Designing a minibinder against a tRNA adenosine deaminase

A binder that covers a hydrophobic patch ringed by charges must bury the nonpolar surface without leaving the charged groups short of water or partners. The target here, tRNA(adenine(34)) deaminase from Spiroplasma clarkii, poses this problem at a largely helical site where leucines, isoleucines and alanines lie among lysines and arginines. All structures and binding changes described are computed predictions, not observations.

Target sequence: MNSEILQKIILEIKKCNKSKDVPVAAILVDKNNKIVAVGKNNRERKKCILGHAEIKVINKIFKKTKSKNLAEYKMYVSLKPCLLCIAAIEQSHITEVHYFLENIKCDYWRFKTKINFFKETDGTGILEKELKLFFKNLRNKM

Starting binder, 74 residues: HPYSYSEFMREMLIRAVQRMFENGIISERQMIQAIIQINRAFDSGYYEDDDEVLDNILDRLDEFADENFDYYNQ

A model of the two together, with the target as the first chain:
Amino acid sequence: MNSEILQKIILEIKKCNKSKDVPVAAILVDKNNKIVAVGKNNRERKKCILGHAEIKVINKIFKKTKSKNLAEYKMYVSLKPCLLCIAAIEQSHITEVHYFLENIKCDYWRFKTKINFFKETDGTGILEKELKLFFKNLRNKM
Amino acid sequence: HPYSYSEFMREMLIRAVQRMFENGIISERQMIQAIIQINRAFDSGYYEDDDEVLDNILDRLDEFADENFDYYNQ
């Protein structure tokens, strides 16, 4: 159980609300489950379910290590990655991705990948609440 | 053997776009246009620390995905 990872993701998605970005965050951990990089969606978007936090965190770890091969890391992300992000993660050689929220808008059957996805439980309910609130507000803007 | 930051990101994004085409997510024309935009952005010499360039590329790629995915019919 690693509630530290969940709490860090919660902290980062709350920053997205301040900037009015889709509340998605991603974390890379090493073999010892130590957090080594954090990324979040940080562009103002009016209507977008697709987060780029996954690509941002890959970028951050590459800047640190100068290695294109990130196979030793595991990814934790608040929302199951979109197809663009899955394709990008493949290029980093990360094969283990943990996610908290299902992404019902993606047709995952259309995309065959070697990435192994693991569903995690958010016992607080905060991740789902923040995402639903964002899209409720987006729909209300007409 | 170190990859420059810009070369890693360019290759990653181009291959991601190619993977989307291979899986029928985007058209060949969309793939070609995305690759042109990716190369143009990185050829400008704006390589190593501009989150804004990366964000702009990702926004354009999201626009292509949105064209092939209808969020409003659900």

Each variant is built on the best design so far, called the baseline, and compared with it. Residues belong to the binder unless introduced as the target's.

1. Consider isoleucine in place of Arg15 in helix 1, with tyrosine, isoleucine and serine in place of Leu54, Leu58 and Asp66 in helix 3. The first three original residues rest on target Gln91, Ile55 and His52, respectively; Asp66 has no regular partner. Predicted affinity is lowered, and the baseline stands. No reliable binding arrangement emerges, so disrupted packing is only a possible cause.

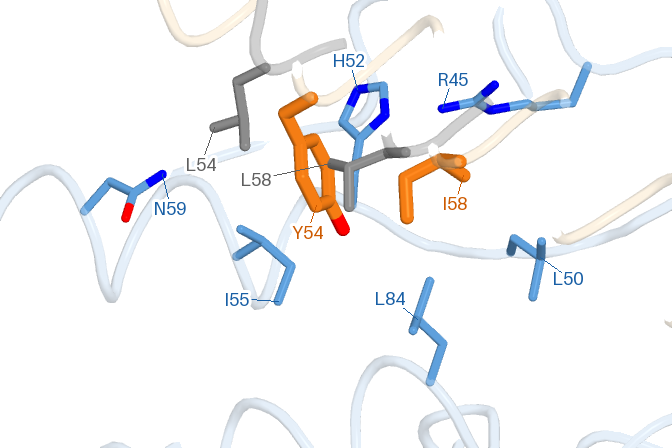
Isoleucine in place of Leu58 and tyrosine in place of Leu54, with old side chains gray, new ones orange, and target residues, including His52 and Ile55, blue. These views use one predicted model apiece and draw its polar contacts as dashes; the discussion ignores those that don't recur across predictions.

2. This variant has arginine in place of Glu48, a loop residue with no lasting target contact. Predicted recognition of the target is intact, and the change is not kept. Arginine finds no partner either, which probably explains why reversing the charge matters little.

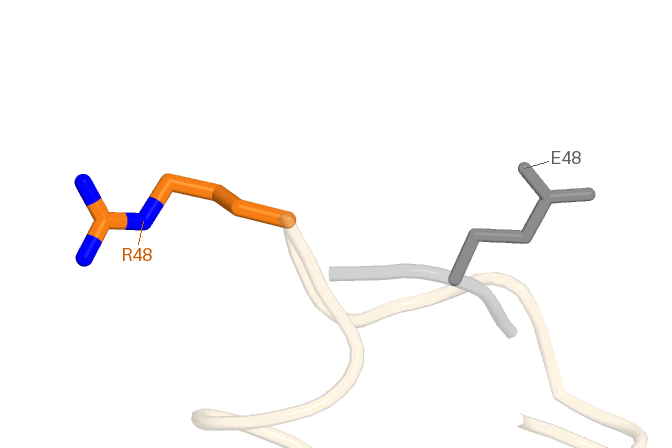
Arginine in place of Glu48, with the old binder overlaid on the new pose and no target residue near enough to draw.

3. Phenylalanine, isoleucine, lysine and aspartate stand in place of Tyr3, Phe8, Arg19 and Glu52. Both aromatics meet target Lys68, Arg19 forms a salt bridge with target Glu90, and Glu52 grazes target Arg43. Where these changes are made, computed affinity is preserved; the baseline stays. Lys19 loses the bridge and Phe3 a hydrogen bond, but Met9 and Met12 gain packing against target Phe62, perhaps compensating.

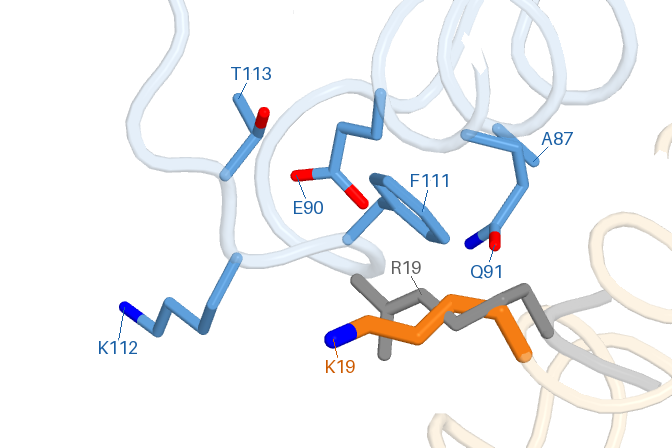
Lysine in place of Arg19, near target Glu90 and Phe111.

4. Glutamate goes in place of Ser4, which brushes target Phe62 from the start of helix 1. With it installed, the design is predicted to be a superior binder and becomes the baseline. Glu4 makes no steady contact, so direct interactions do not explain the gain. An acid here may stabilize the helix's amino terminus or attract the lysine-rich surface from a distance.

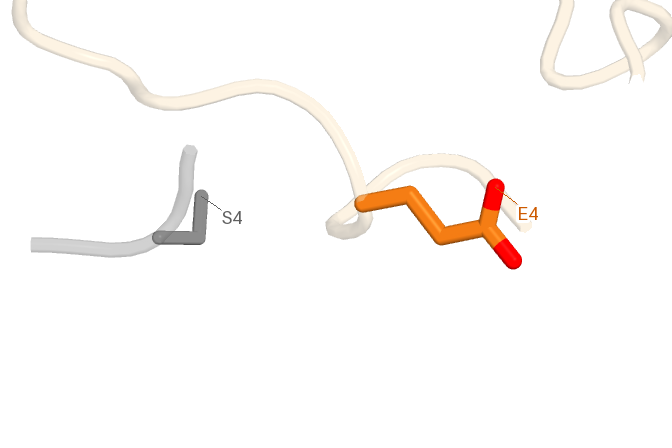
Glutamate in place of Ser4, with the old binder overlaid on the new pose and no target residue within drawing range.

5. Consider tryptophan in place of Asn23, which ends helix 1 against target Phe111 and hydrogen-bonds to the backbone of target Lys112. Modelled affinity is neither raised nor lowered, leaving the baseline unchanged. Tryptophan keeps both contacts and adds target Ile86, Ala87 and Glu90, but the binder shifts and loses packing elsewhere, possibly cancelling the benefit.

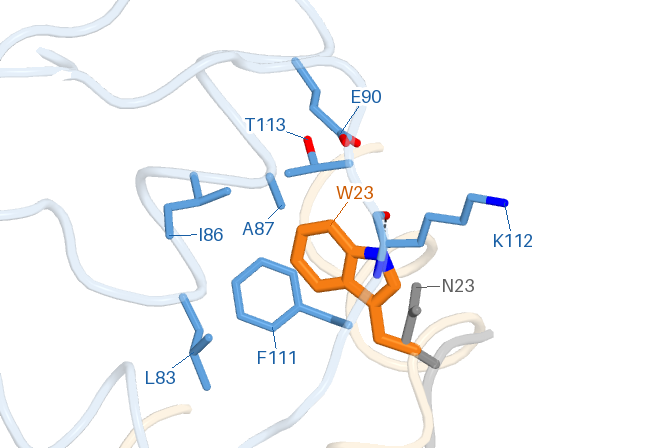
Tryptophan in place of Asn23, near target Ile86, Ala87 and Phe111.

6. This variant has arginine, alanine, glutamate and alanine in place of Glu11, Ile25, Asp55 and Asn56. Glu11 skims target Lys68, Ile25 lies on target Leu83 and Arg110, Asp55 pairs with target Lys56, and Asn56 grazes target Arg43. Predicted recognition is poorer, and the changes are dropped. Although Glu55 bridges to both target Arg43 and Lys56, Arg11 brings positive charge beside target Lys68 and Ala25 gives up packing. Either cost could outweigh the added bridge.

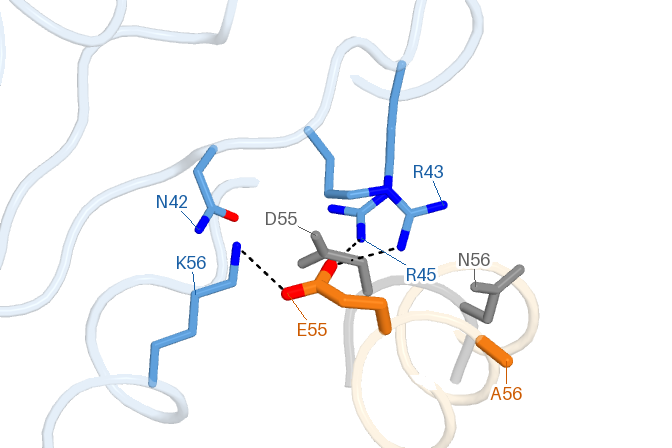
Glutamate in place of Asp55 and alanine in place of Asn56, near target Arg43 and Lys56.

7. Helix 3 receives alanine, isoleucine, glutamine and isoleucine in place of Asp51, Leu54, Asp59 and Asp62. Leu54 contacts target Ile55 and Lys56, Asp59 pairs with target Arg45, and the other two make little contact. Where these changes are made, expected affinity slips, so none is kept. Ile62 reaches target Leu50, but the binder moves, position 54 disengages, and salt bridges from positions 55 and 59 disappear. Removing three acids plausibly weakens attraction to this basic region.

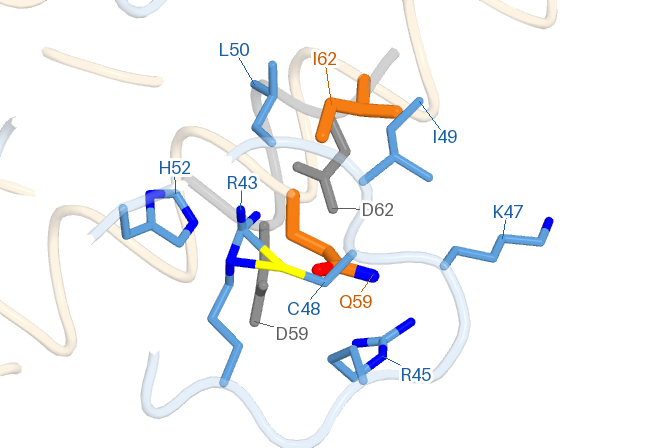
Isoleucine in place of Asp62 and glutamine in place of Asp59, near target Arg45, Lys47 and Leu50.

8. Glutamine goes in place of Met9, which lies against target Asn59, and histidine in place of Arg19, which engages target Glu90, Phe111 and Lys112. With both installed, the design is predicted to be a far inferior binder and is set aside. No dependable complex is obtained. Histidine lacks arginine's reach and is mostly uncharged, while glutamine is more polar than methionine; either may be responsible.

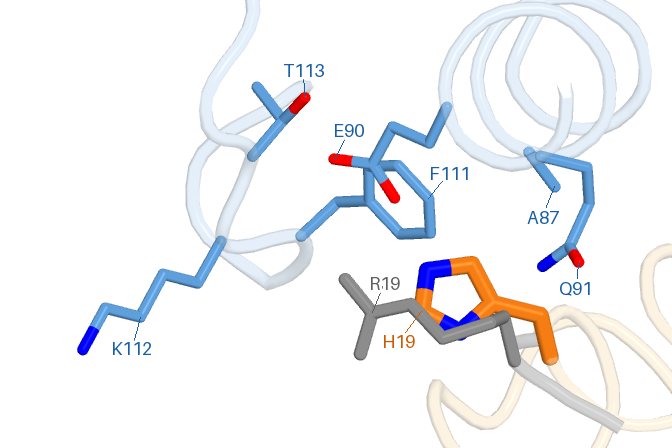
Histidine in place of Arg19, with target Glu90, Phe111 and Lys112.

9. Consider glutamate in place of Tyr71, a tail residue that touches target Ile104 and hydrogen-bonds to target Glu128. Predicted affinity is essentially unchanged, and the baseline stands. Glu71 loses both contacts while Asp66 picks up target Lys47, suggesting that the tyrosine's interactions are dispensable.

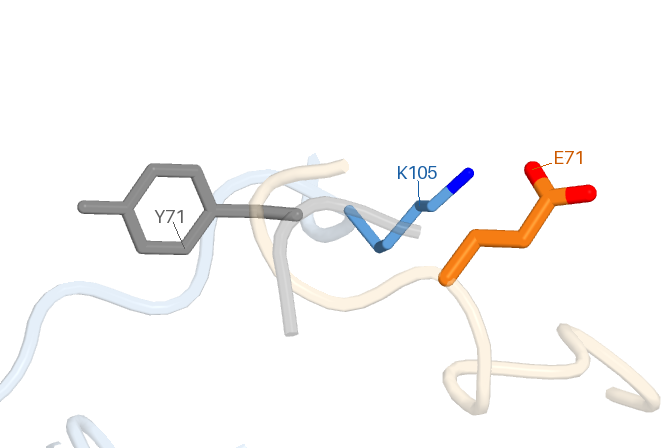
Glutamate in place of Tyr71, near target Lys105, with the old binder overlaid on the new pose.

10. This variant has leucine in place of Met12, which sits on target Ala88 and Gln91, and methionine in place of Ala65, unengaged in helix 3. Computed recognition is better, and both changes enter the baseline. Leu12 keeps the same partners and Met65 has no steady one, but the binder resettles, bringing Asn56 and Asp59 against target Arg43. The less flexible leucine may fit at a smaller entropic cost, though neither change is tested alone.

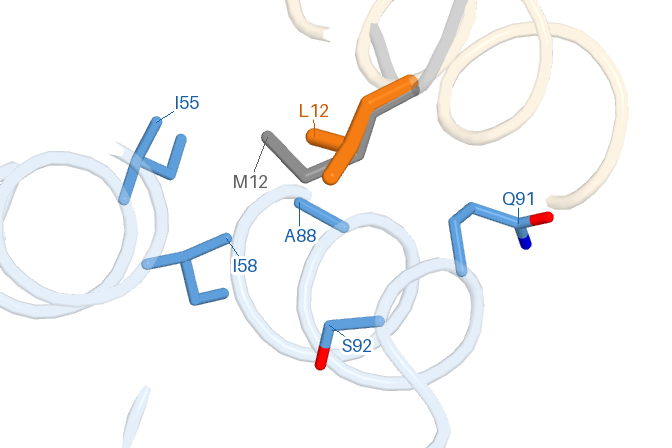
Leucine in place of Met12, near target Ala88, Gln91 and Ser92.

11. Aspartate stands in place of Pro2, which has no regular target partner at the start of helix 1. Where this change is made, modelled affinity is preserved, and the baseline keeps proline. Aspartate is equally unengaged, so the position probably lies outside the interface.

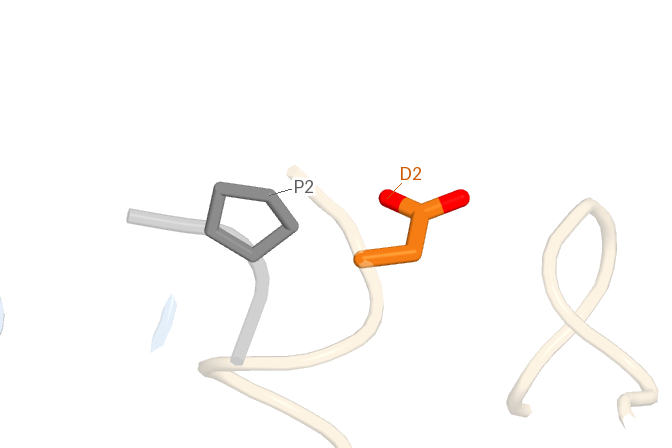
Aspartate in place of Pro2, with no target residue close enough to show.

12. Tyrosines go in place of Leu12, which meets target Ala88 and Gln91, and Leu58, which meets target His52 and Ile55. With these installed, the design is expected to be a far inferior binder and is discarded. Tyr12 adds contacts with target Ile58, Phe62 and Ser92, yet the binder shifts, Tyr58 loses its hold, and contacts with target Arg43 are lost. The larger rings may pry helix 3 out of position.

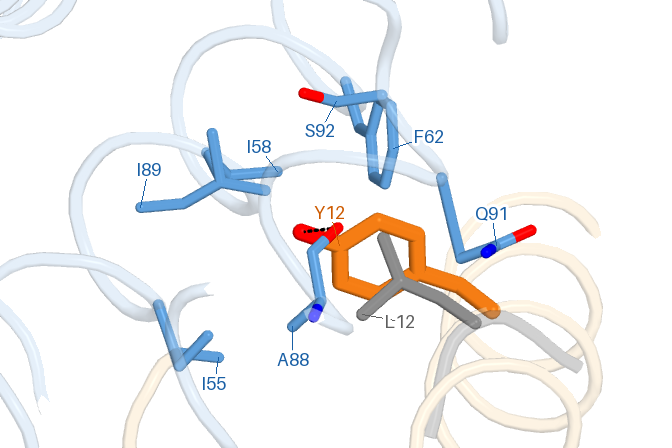
Tyrosine in place of Leu12, near target Ile58, Phe62 and Ala88.

13. Consider glutamine in place of Ala16, which faces target Ala87 and Ala88 from helix 1. Predicted affinity is sharply lowered, so alanine stays. The complex can no longer be placed with confidence. Alanines let helices approach closely, and glutamine probably has no room between them.

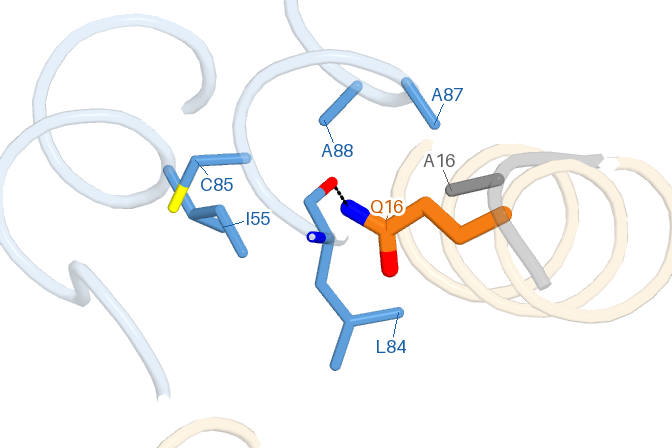
Glutamine in place of Ala16, with target Leu84, Ala87 and Ala88.

14. This variant has leucine in place of Glu11, which skims target Lys68, and histidine in place of Tyr71, now brushing target Leu84 and Lys105. Predicted recognition is intact, and the baseline holds. Leu11 has no partner and His71 only grazes target Lys105 and Arg110, so little appears to be lost or gained.

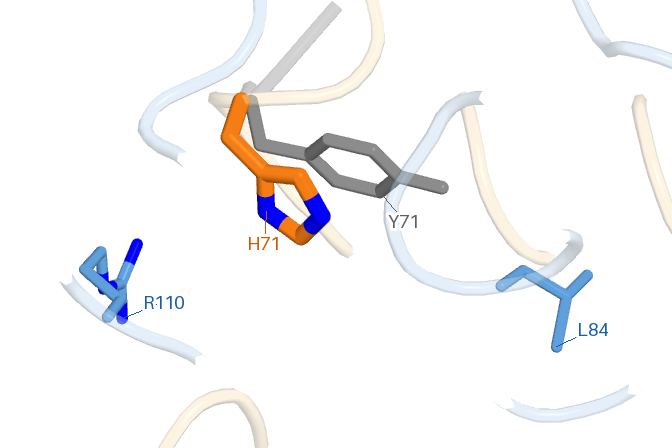
Histidine in place of Tyr71, near target Leu84 and Arg110.

15. Methionine stands in place of Asp62, which pairs with target Arg45 and touches target Leu50 and His52, and aspartate in place of the lightly engaged Tyr71. Where these changes are made, computed affinity is preserved; neither is adopted. Asp71 is unengaged, while Met62 lies against target His52 and Leu84, perhaps trading a salt bridge for comparable packing.

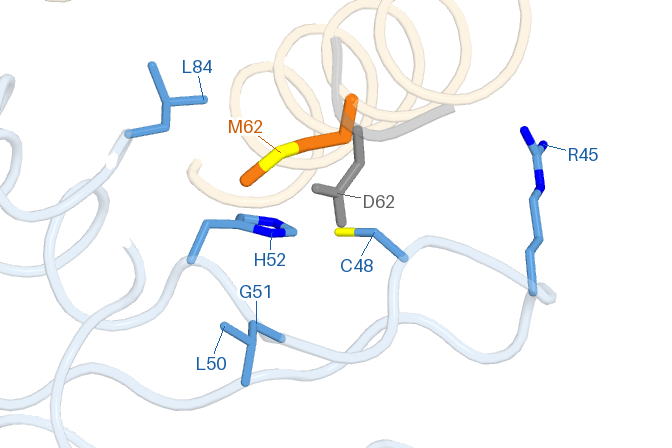
Methionine in place of Asp62, near target Arg45, His52 and Leu84.

16. Threonine, valine, aspartate and phenylalanine go in place of Arg15, Met20, Asn23 and Gly24. Arg15 touches target Gln91, Met20 covers target Leu83 and Leu84, Asn23 meets target Phe111 and Lys112, and the Gly24 backbone hydrogen-bonds to target Arg110. With these installed, the design is predicted to be an inferior binder and is not retained. Thr15 and Asp23 keep the old contacts, but Val20 misses target Leu84 and Phe24 loses the hydrogen bond, either of which may contribute.

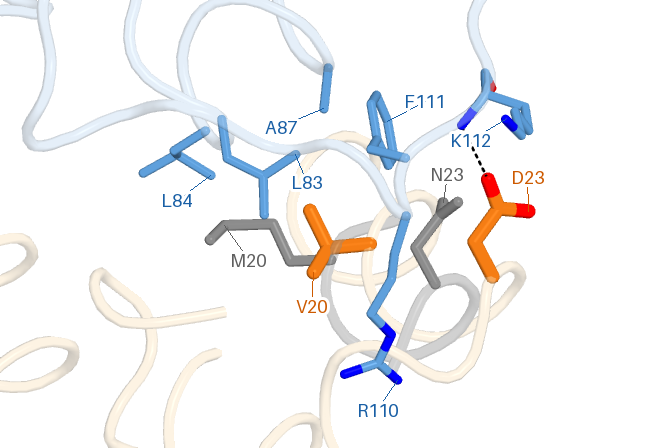
Valine in place of Met20 and aspartate in place of Asn23, near target Leu83, Leu84 and Phe111.

17. Consider methionine, glutamate, aspartate and glutamate in place of Tyr5, Met9, Arg19 and Asp59. Tyr5 rests on target Phe62 and Lys63, and Met9 on target Asn59; Arg19 pairs with target Glu90, and Asp59 with target Arg43 and Arg45. Expected affinity is greatly lowered, and the baseline stands. No trustworthy arrangement is found, though repulsion between Asp19 and target Glu90 is a plausible contributor.

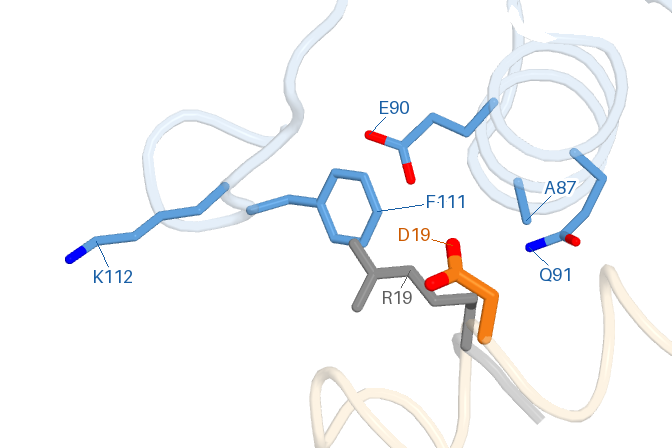
Aspartate in place of Arg19, with target Glu90 and Phe111.

18. This variant has alanine, tryptophan, serine and aspartate in place of Tyr5, Asn23, Asp50 and Glu52. Tyr5 contacts target Phe62 and Lys63, Asn23 meets target Phe111 and Lys112, Asp50 touches target Lys63, and Glu52 grazes target Arg43. Predicted recognition is better, and all four changes are kept. Ala5 retains tyrosine's partners, Trp23 adds target Ile86 and Ala87, and Ser50 and Asp52 are unengaged. Glu4 and Glu11 now pair with target Lys66 and Lys68, respectively. Since Trp23 alone makes little difference in variant 5, the gain probably depends on its companions or on the altered baseline.

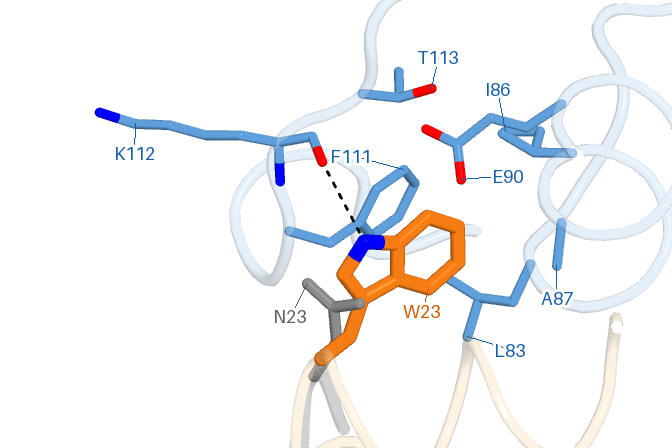
Tryptophan in place of Asn23, near target Ile86, Ala87, Phe111 and Lys112.

Variant 18 is the best design overall, predicted to bind far better than the start, with a confidently modelled interface. It carries Glu4, Ala5, Leu12, Trp23, Ser50, Asp52 and Met65.

Final sequence: HPYEASEFMRELLIRAVQRMFEWGIISERQMIQAIIQINRAFDSGYYEDSDDVLDNILDRLDEFMDENFDYYNQ

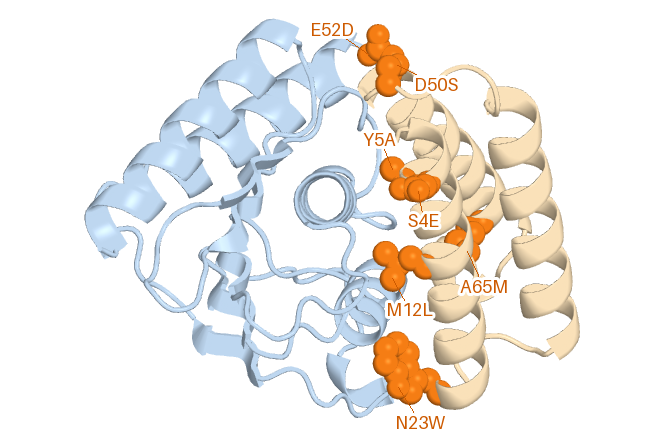
The final complex, with the target pale blue, the binder pale orange, and side chains that differ from the start as orange spheres.

The predictions favor a closely fitted nonpolar face on helix 1: Phe8 and Met9 against target Phe62 and Ile55, Leu12 and a small Ala16 over target Ala88, and a long Met20 reaching target Leu84. Trp23 is accommodated beside target Phe111, and Ile25 covers target Leu83. Helix 3 completes the surface with Leu54, Leu58, Leu61 and Met65.

Around this core they favor complementary charges: acids at positions 55 and 59 toward target Lys56 and Arg43, glutamate at 4 near target Lys66, and a long basic side chain at 19. Positions 2, 48 and 71 appear tolerant. The clearest thing to avoid is added bulk at 16. On the less direct evidence of combined changes, the predictions also disfavor tyrosine in place of the interface leucines, shorter side chains at 20 and 25, positive charge at 11, and a polar residue at 9 together with loss of the base at 19.